The target is a bacterial TfoX N-terminal domain-containing protein.

Target sequence: MATRRETADFILHKLGHPERFSVKAMFGEFALYADGRPVAFICDDQLFVKIMPESAALDRCERGHAYPGSKPYYLVSEDMIGSERELPAILLRMAEVLPLPKARRKKASKG

Starting nanobody, numbered sequentially like the target: DVQLVESGGGLVQAGGSLRVSCAASGRTFDIDGYGWFRQAPGKEREFVAAISVVFGLPYYADSVKGRFTISRDSAKNTVYLQMNSLKPEDTAVYYCAAAVGGSEEPPSNRAAYNYWGQGTQVTVSS

Predicted starting complex, target first:
């Protein structure tokens, strides 16, 4: 199980908005971030999107598992990545309700 | 700097269960994943299980699938390995490991990990 860097780069290119989407390596796979929130991961060269109310437009997708017994995700096909015009917007709407990966920085009370 | 301290090891009868824990301290916000490895006498350290932090994705060696469960309590910065249906061949020192900064290595590769604990002994008697 591994994801090629080219696959992650292809997905980023198709999503557009390079200042809003990024990837980070994760055990030989990639985590995909929208506005700093993890919305999906790229595993075995495939895109897995979190299932949540904000991603329900993807409900027609097959369900995929990164590992047998893991919880399901929307498995977004390569064709859909290139043709689903709403995919970037869906991921950004998901990001609006997700917490930032690092805890919100505590407001400094002293220097 | 991350420190990892394992606990919960001990002696258990074959068929029994045991839970080992790994408490992480220090700069734990940088941790992207945890792994459990084990080393039996005369053998190389081998991968057992791992969990990613961001998505909570578990990974298991074939030899433990269905018997072992990895989990994480983010509030306590603690990772658990629940070991059920234990066999004498599960006897080993169990090591916790942590990956920071993202790794292009698979979780089964020791090179994916930046920090290691001291280990906790698990002994399964027949």
């Amino acid at each position: 199980m591994a994801t090629r860097r080219e696959t992650a780069d292809f997905i980023l290119h198709k999503l557009g908005h390079p200042e809003r989407f990024s990837v980070k390596a994760m055990f030989g796979e990639f985590a995909l971030y929208a506005d700093g929130r993890p919305v999906a991961f790229i595993c075995d060269d495939q895109l897995f999107v979190k299932i949540m109310p904000e991603s329900a437009a993807l409900d027609r997708c097959e369900r995929g598992h990164a590992y047998p017994g893991s919880k399901p995700y929307y498995l977004v096909s390569e064709d859909m990545i290139g043709s689903e015009r709403e995919l970037p917007a869906i991921l950004l709407r998901m990001a609006e309700v997700l917490p930032l990966p690092k805890a919100r920085r505590k407001k400094a009370s002293k220097g | 700097d991350v420190q990892l301290v394992e606990s919960g090891g001990g002696l258990v009868q074959a068929g029994g269960s045991l839970r080992v824990s790994c408490a992480a301290s220090g700069r734990t916000f940088d941790i992207d994943g945890y792994g459990w490895f084990r080393q039996a006498p005369g053998k190389e350290r081998e991968f057992v299980a791992a969990i990613s932090v961001v998505f909570g994705l578990p990974y298991y060696a074939d030899s433990v699938k269905g018997r072992f469960t990895i989990s994480r309590d983010s509030a306590k910065n603690t990772v658990y390995l629940q070991m059920n249906s234990l066999k004498p061949e599960d006897t080993a020192v169990y090591y916790c490991a942590a990956a920071v900064g993202g790794s292009e290595e698979p979780p089964s590769n020791r090179a994916a990990y930046n920090y290691w604990g001291q280990g906790t002994q698990v002994t399964v008697s027949s």

None of these binders has been made or tested; all structures and binding effects are predictions.

The D32W/Y34A/L57I/E104L variant, built from the starting design, is predicted to be a much weaker binder. The binder's D32 (CDR1) and E104 (CDR3) give up salt bridges to target K24 and R5 for nonpolar packing, while I57 (CDR2) trades target Y73 for A66 and Y67. A backbone hydrogen bond to target G28 also disappears. Lost polar pairing may contribute, but no mutation is isolated.

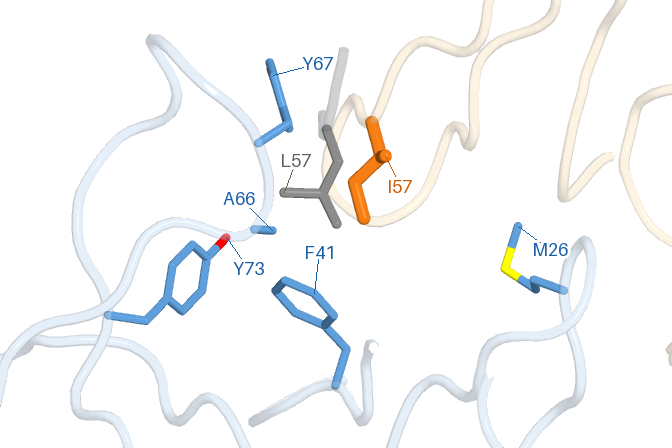
L57I beside target M26, F41, A66, Y67 and Y73, with the old side chain gray, the new one orange and target residues blue. Dashes in these pictures mark polar contacts in a single prediction; the description keeps to bonds found in a majority of the models.

Engineered into the starting design, D32N/Y34R loosens predicted binding. Neutral N32 rests against target M26 and forms no salt bridge with K24, while binder position 34 only grazes target F27 before and after. Binder S103 gains backbone hydrogen bonds, apparently too little to offset the lost acid or the added arginine.

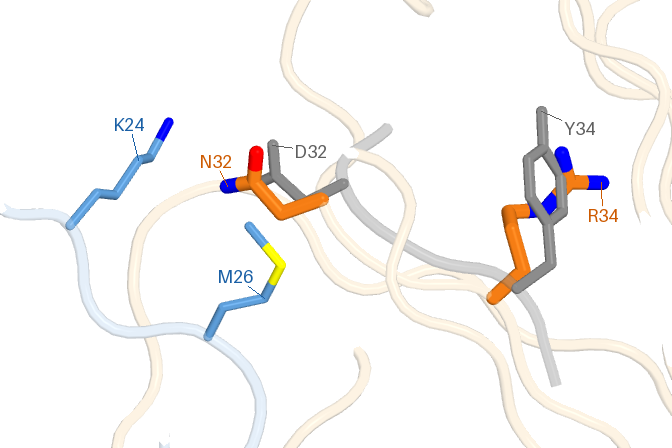
D32N and Y34R with target K24 and M26.

Under V54I/P58I/E105K/P106S, computed affinity goes down. In CDR2, I54 keeps the contact with target P38, and I58 gains one with Y67. In CDR3, K105 loses the backbone hydrogen bond to target G28, and A112 leaves target F27. Removing two prolines may let the loops shift, since proline restrains the backbone.

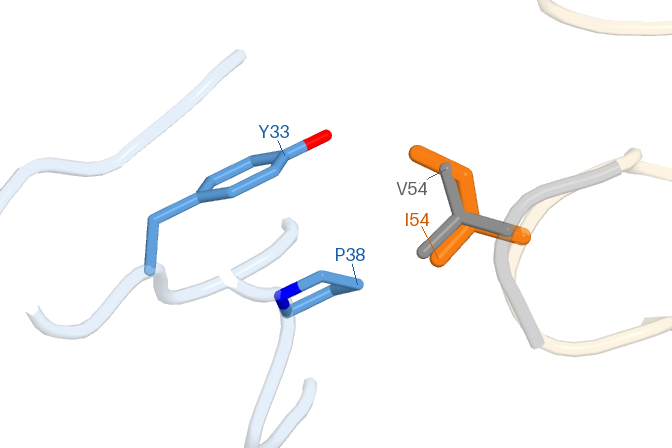
V54I near target Y33 and P38.

Relative to the starting design, G33R makes the modelled interaction far weaker. The binder's G33, in CDR1, lies at the edge of target F27, and with arginine there no reliable complex emerges. A site occupied by glycine probably has little room for a long, charged side chain.

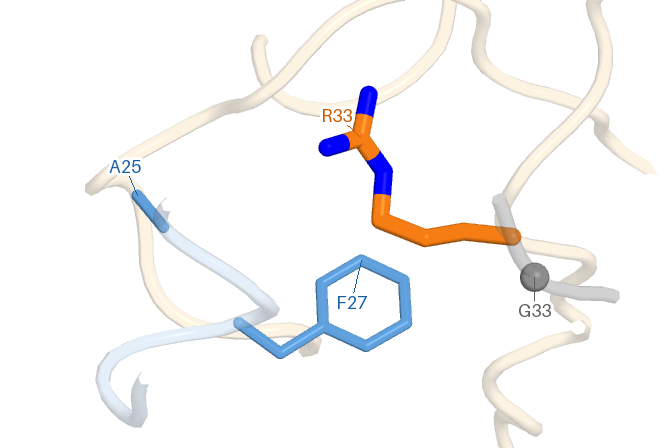
G33R near target A25 and F27.

With V54I/L57F/P58T/P106S, the complex is expected to form less readily. Yet CDR2 adds contacts: I54 reaches target M26, F57 extends to A66 and Y67, and T58 makes a backbone hydrogen bond to Y67. These contacts do not explain the loss, although the same two prolines are again missing.

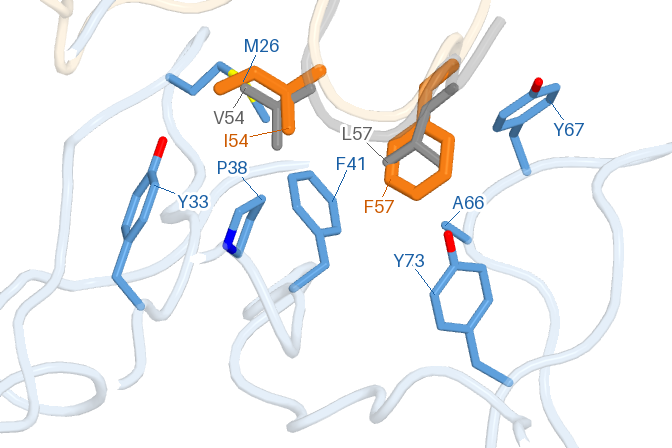
L57F and V54I among target M26, Y33, P38, F41, A66, Y67 and Y73.

I51T is essentially neutral for predicted binding, and the starting design remains the current lead. This CDR2 residue hardly meets target F27 as either isoleucine or threonine, so its polarity probably matters little to the interface.

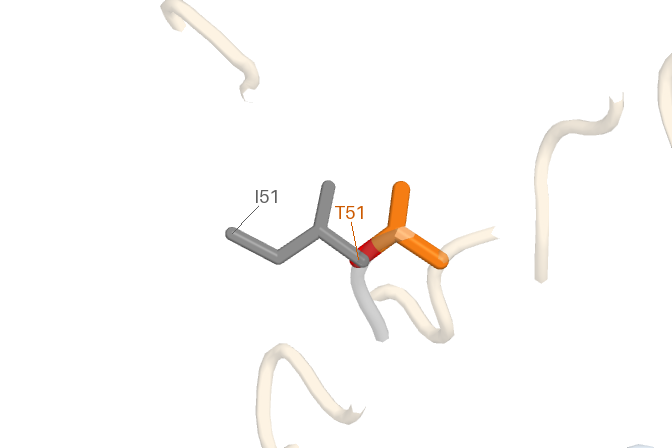
I51T, with no target residue close enough to draw.

The A99D/E104I variant is predicted to be the stronger binder and becomes the current lead. In CDR3, D99 lies against target F27, as alanine did. I104 gives up the salt bridge with target R5 and only brushes A25 and G28. That bridge is evidently dispensable here, but the contacts leave the gain unexplained.

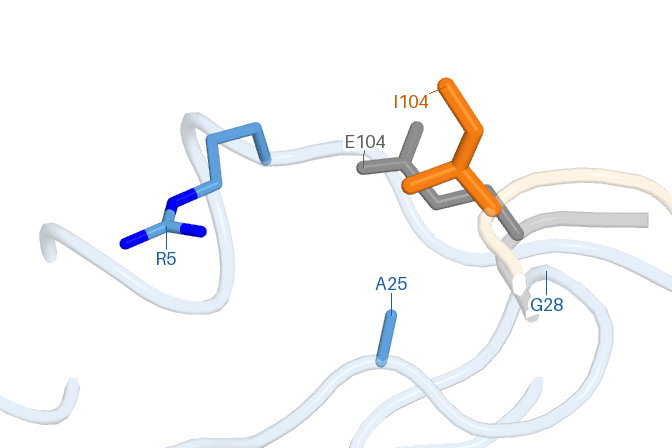
E104I near target R5, A25 and G28.

Introduced into the current lead, P107Y sharply loosens predicted binding. The binder's P107 is among the CDR3 residues nestled against target F27, and the tyrosine variant has no dependable docking position. The compact proline ring likely both fits against the phenyl ring and shapes its own loop.

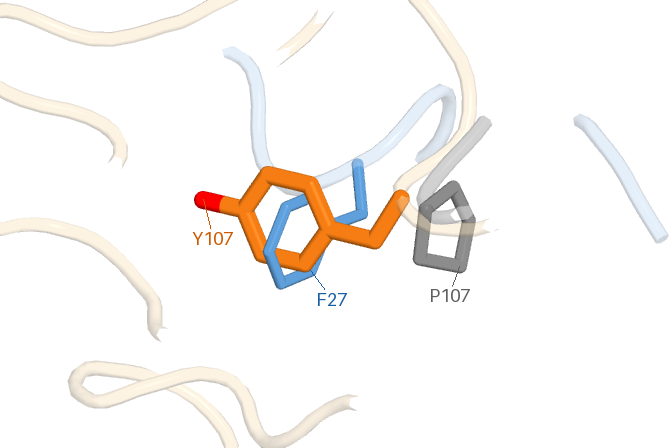
P107Y with target F27, the variant laid onto the earlier design's pose.

Under Y59N, computed affinity drops steeply. The binder's Y59 covers target F27 from the CDR2 side, and without it the complex cannot be modelled with confidence. A short polar amide is presumably a poor substitute for an aromatic wall.

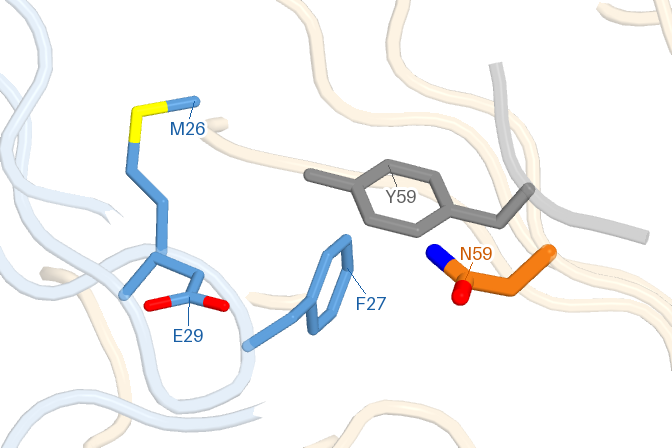
Y59N near target M26, F27 and E29.

Relative to the current lead, L57F makes the modelled interaction stronger, and it is carried forward. In this background leucine contacts only target F41, whereas phenylalanine spans M26, F41, A66, Y67 and Y73, although binder D99 eases away from target F27. The broad ring appears to suit this largely aromatic patch. Its earlier failure in combination may reflect the accompanying mutations or the different background.

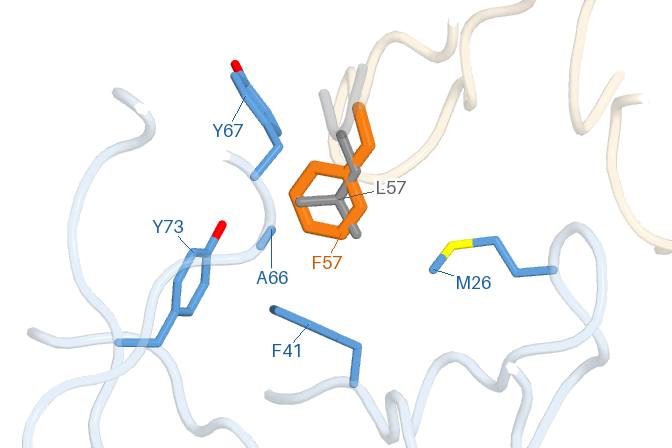
L57F among target M26, F41, A66, Y67 and Y73.

With G33N/S52I/S103N/I104L, the complex is expected to form much less readily. N33 now presses on target F27, I52 reaches F41, and L104 meets A25 and F30. However, the backbone hydrogen bond from binder position 103 to target G28 moves to A25, and binder F55 and F57 both lose target M26. Added bulk may displace the existing fit.

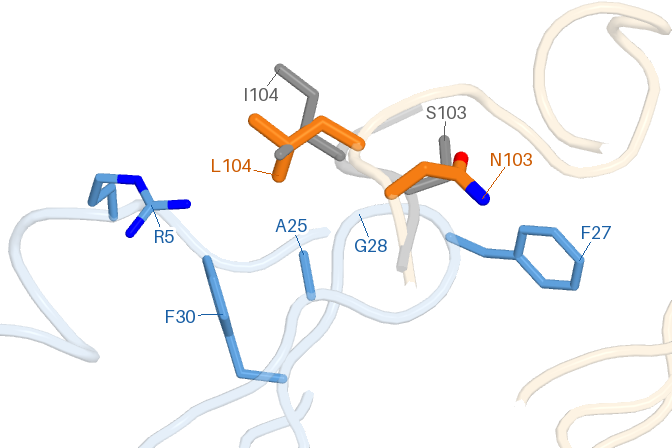
S103N and I104L with target R5, A25, F27, G28 and F30.

D99E is a large loss for predicted binding. Where aspartate only skirts target F27, glutamate lies against it and hydrogen-bonds to its backbone, while binder F57 loses target M26. The new contacts do not account for the outcome; possibly the longer side chain pushes a charge into a crowded, nonpolar site.

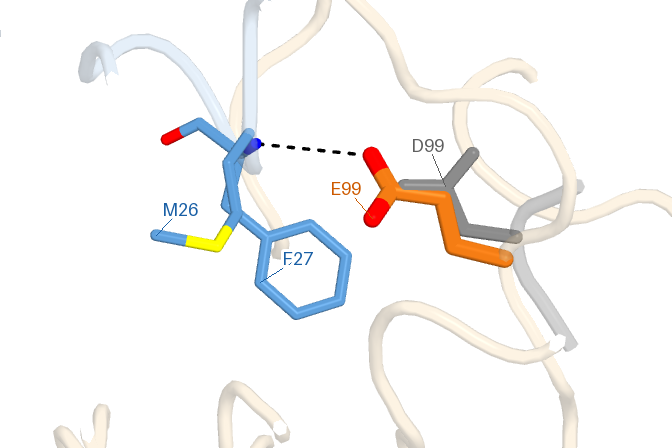
D99E beside target M26 and F27.

The F29V/S103M variant is predicted to be a far weaker binder than the current lead. Before the change, binder F29 rests on target A103, and binder S103 pairs its backbone with target F27 and G28. Afterward, no convincing pose is found. Methionine might crowd that backbone pairing, though its effect cannot be separated from that of valine.

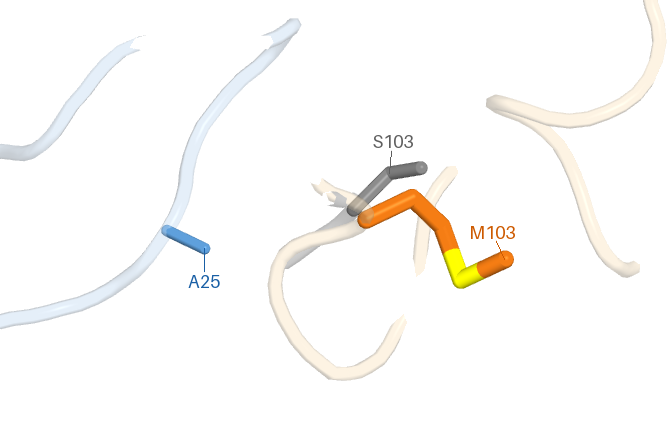
S103M near target A25.

Engineered into the current lead, F29D/S52T/I104Y/E105R tightens predicted binding, and all four mutations are kept. D29, in CDR1, adds target K102 to the contact with A103, placing an acid by a basic stretch. Y104 hydrogen-bonds to target R5 and lies on A25 and F30, using both the polar and aromatic character of tyrosine. T52 retains target M26 and F27, and binder R105 retains the backbone bond to target G28. Binder D99 regains target F27 as Y59 loses it. The new contacts at 29 and 104 are plausible contributors, but neither is tested alone.

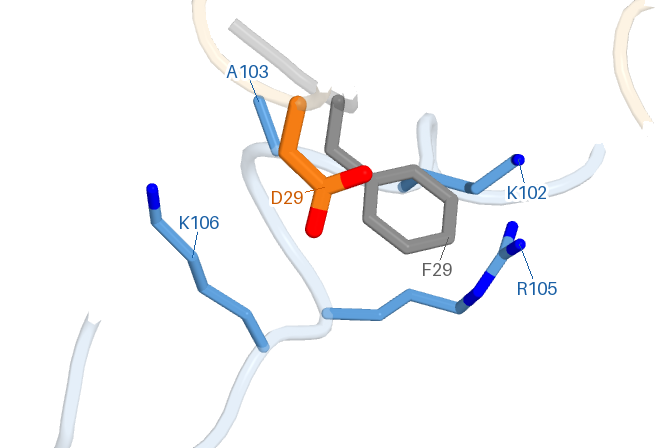
F29D near target K102, A103, R105 and K106.

Under D32S/P107L, computed affinity falls sharply, and the binder has no reliable placement. The mutations remove both the salt bridge to target K24 and the proline against target F27. Either could be responsible, as earlier changes at each position also fared poorly.

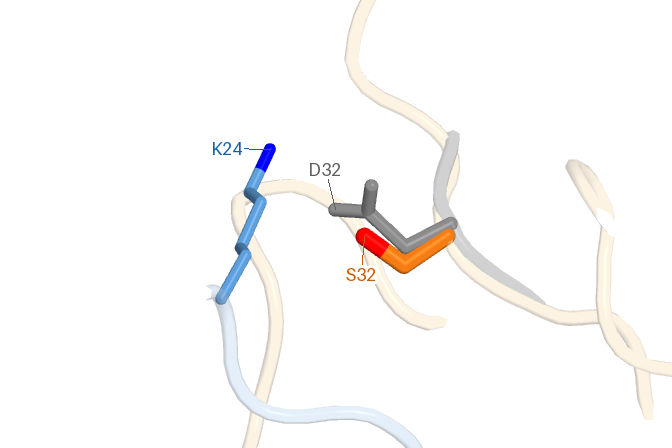
D32S with target K24, the variant laid onto the earlier design's pose.

Relative to the current lead, A112R makes the modelled interaction much weaker. The binder's A112, in CDR3, sits against target F27, and the arginine variant yields no trustworthy complex. As at binder position 33, the space around this ring seems unable to take a large cation.

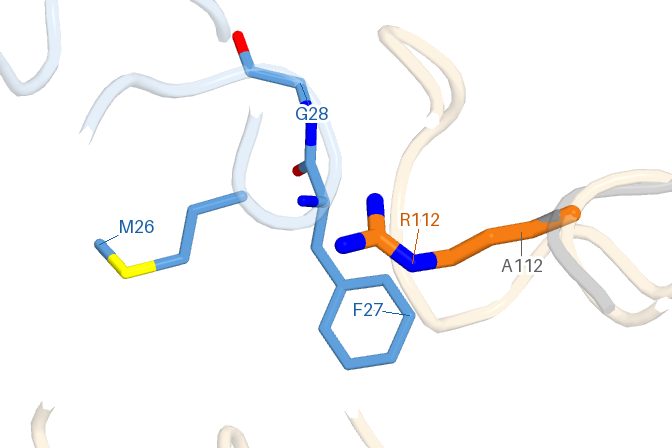
A112R near target M26, F27 and G28, the variant laid onto the earlier design's pose.

With F57I/G102E/S103Y/P106D, the complex is expected to form far less readily, and its geometry becomes uncertain. The binder loses the ring that spans the aromatic patch around target F41. It also replaces S103, whose backbone bonds to target F27 and G28, and a nearby glycine and proline that touch the target only lightly. Both packing and CDR3 shape may suffer.

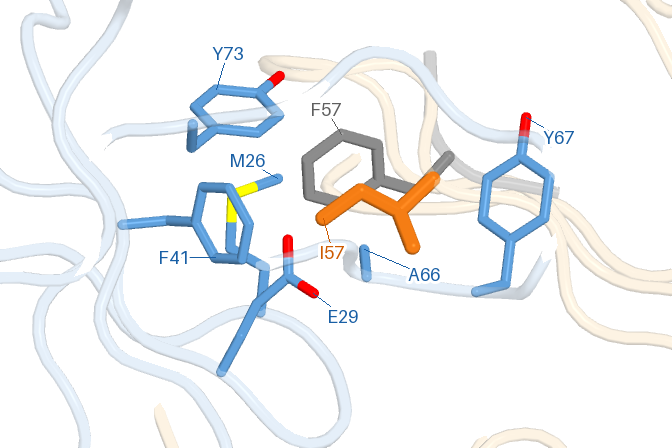
F57I among target M26, E29, F41, A66, Y67 and Y73.

The best design overall carries F29D/S52T/L57F/A99D/E104Y/E105R. It is predicted to bind far better than the starting design, with a confidently modelled interface.

Final sequence: DVQLVESGGGLVQAGGSLRVSCAASGRTDDIDGYGWFRQAPGKEREFVAAITVVFGFPYYADSVKGRFTISRDSAKNTVYLQMNSLKPEDTAVYYCAADVGGSYRPPSNRAAYNYWGQGTQVTVSS

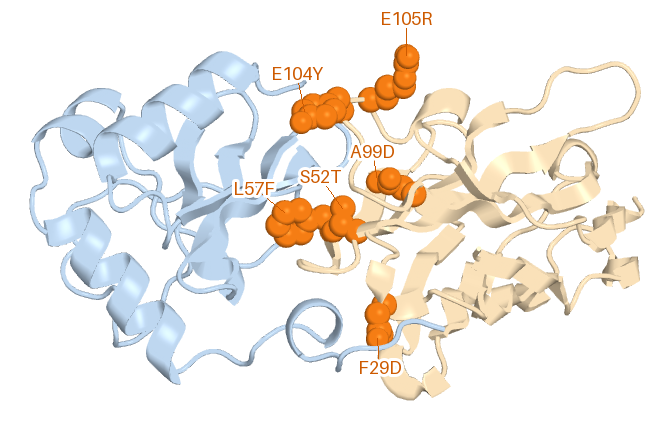
The final complex, with the target pale blue, the binder pale orange and side chains that differ from the start as orange spheres.

The predictions favor a binder that closely surrounds the target's loop residue F27, here with A50, T52, D99, P107, A112 and Y113. Around that ring they favor glycine at binder position 33, tyrosine at 59, aspartate over glutamate at 99, proline at 107 and alanine at 112. Binder S103 and R105 hold the same loop through backbone hydrogen bonds; position 105 can do so with either charge, whereas every variant enlarging 103 scores poorly, though always alongside other mutations.

The neighboring hydrophobic surface, including target M26, P38, F41, Y67 and Y73, is best served in these models by phenylalanines at binder positions 55 and 57. At the margins, the favored design has an acid at 32 for target K24, an aspartate at 29 beside target K102, and a tyrosine at 104 reaching target R5 and F30. The predictions discourage extra bulk or long charged side chains around target F27 and, less conclusively, loss of the acid at 32 or of the prolines at 58 and 106. Added contacts appear to help only when the existing fit survives them.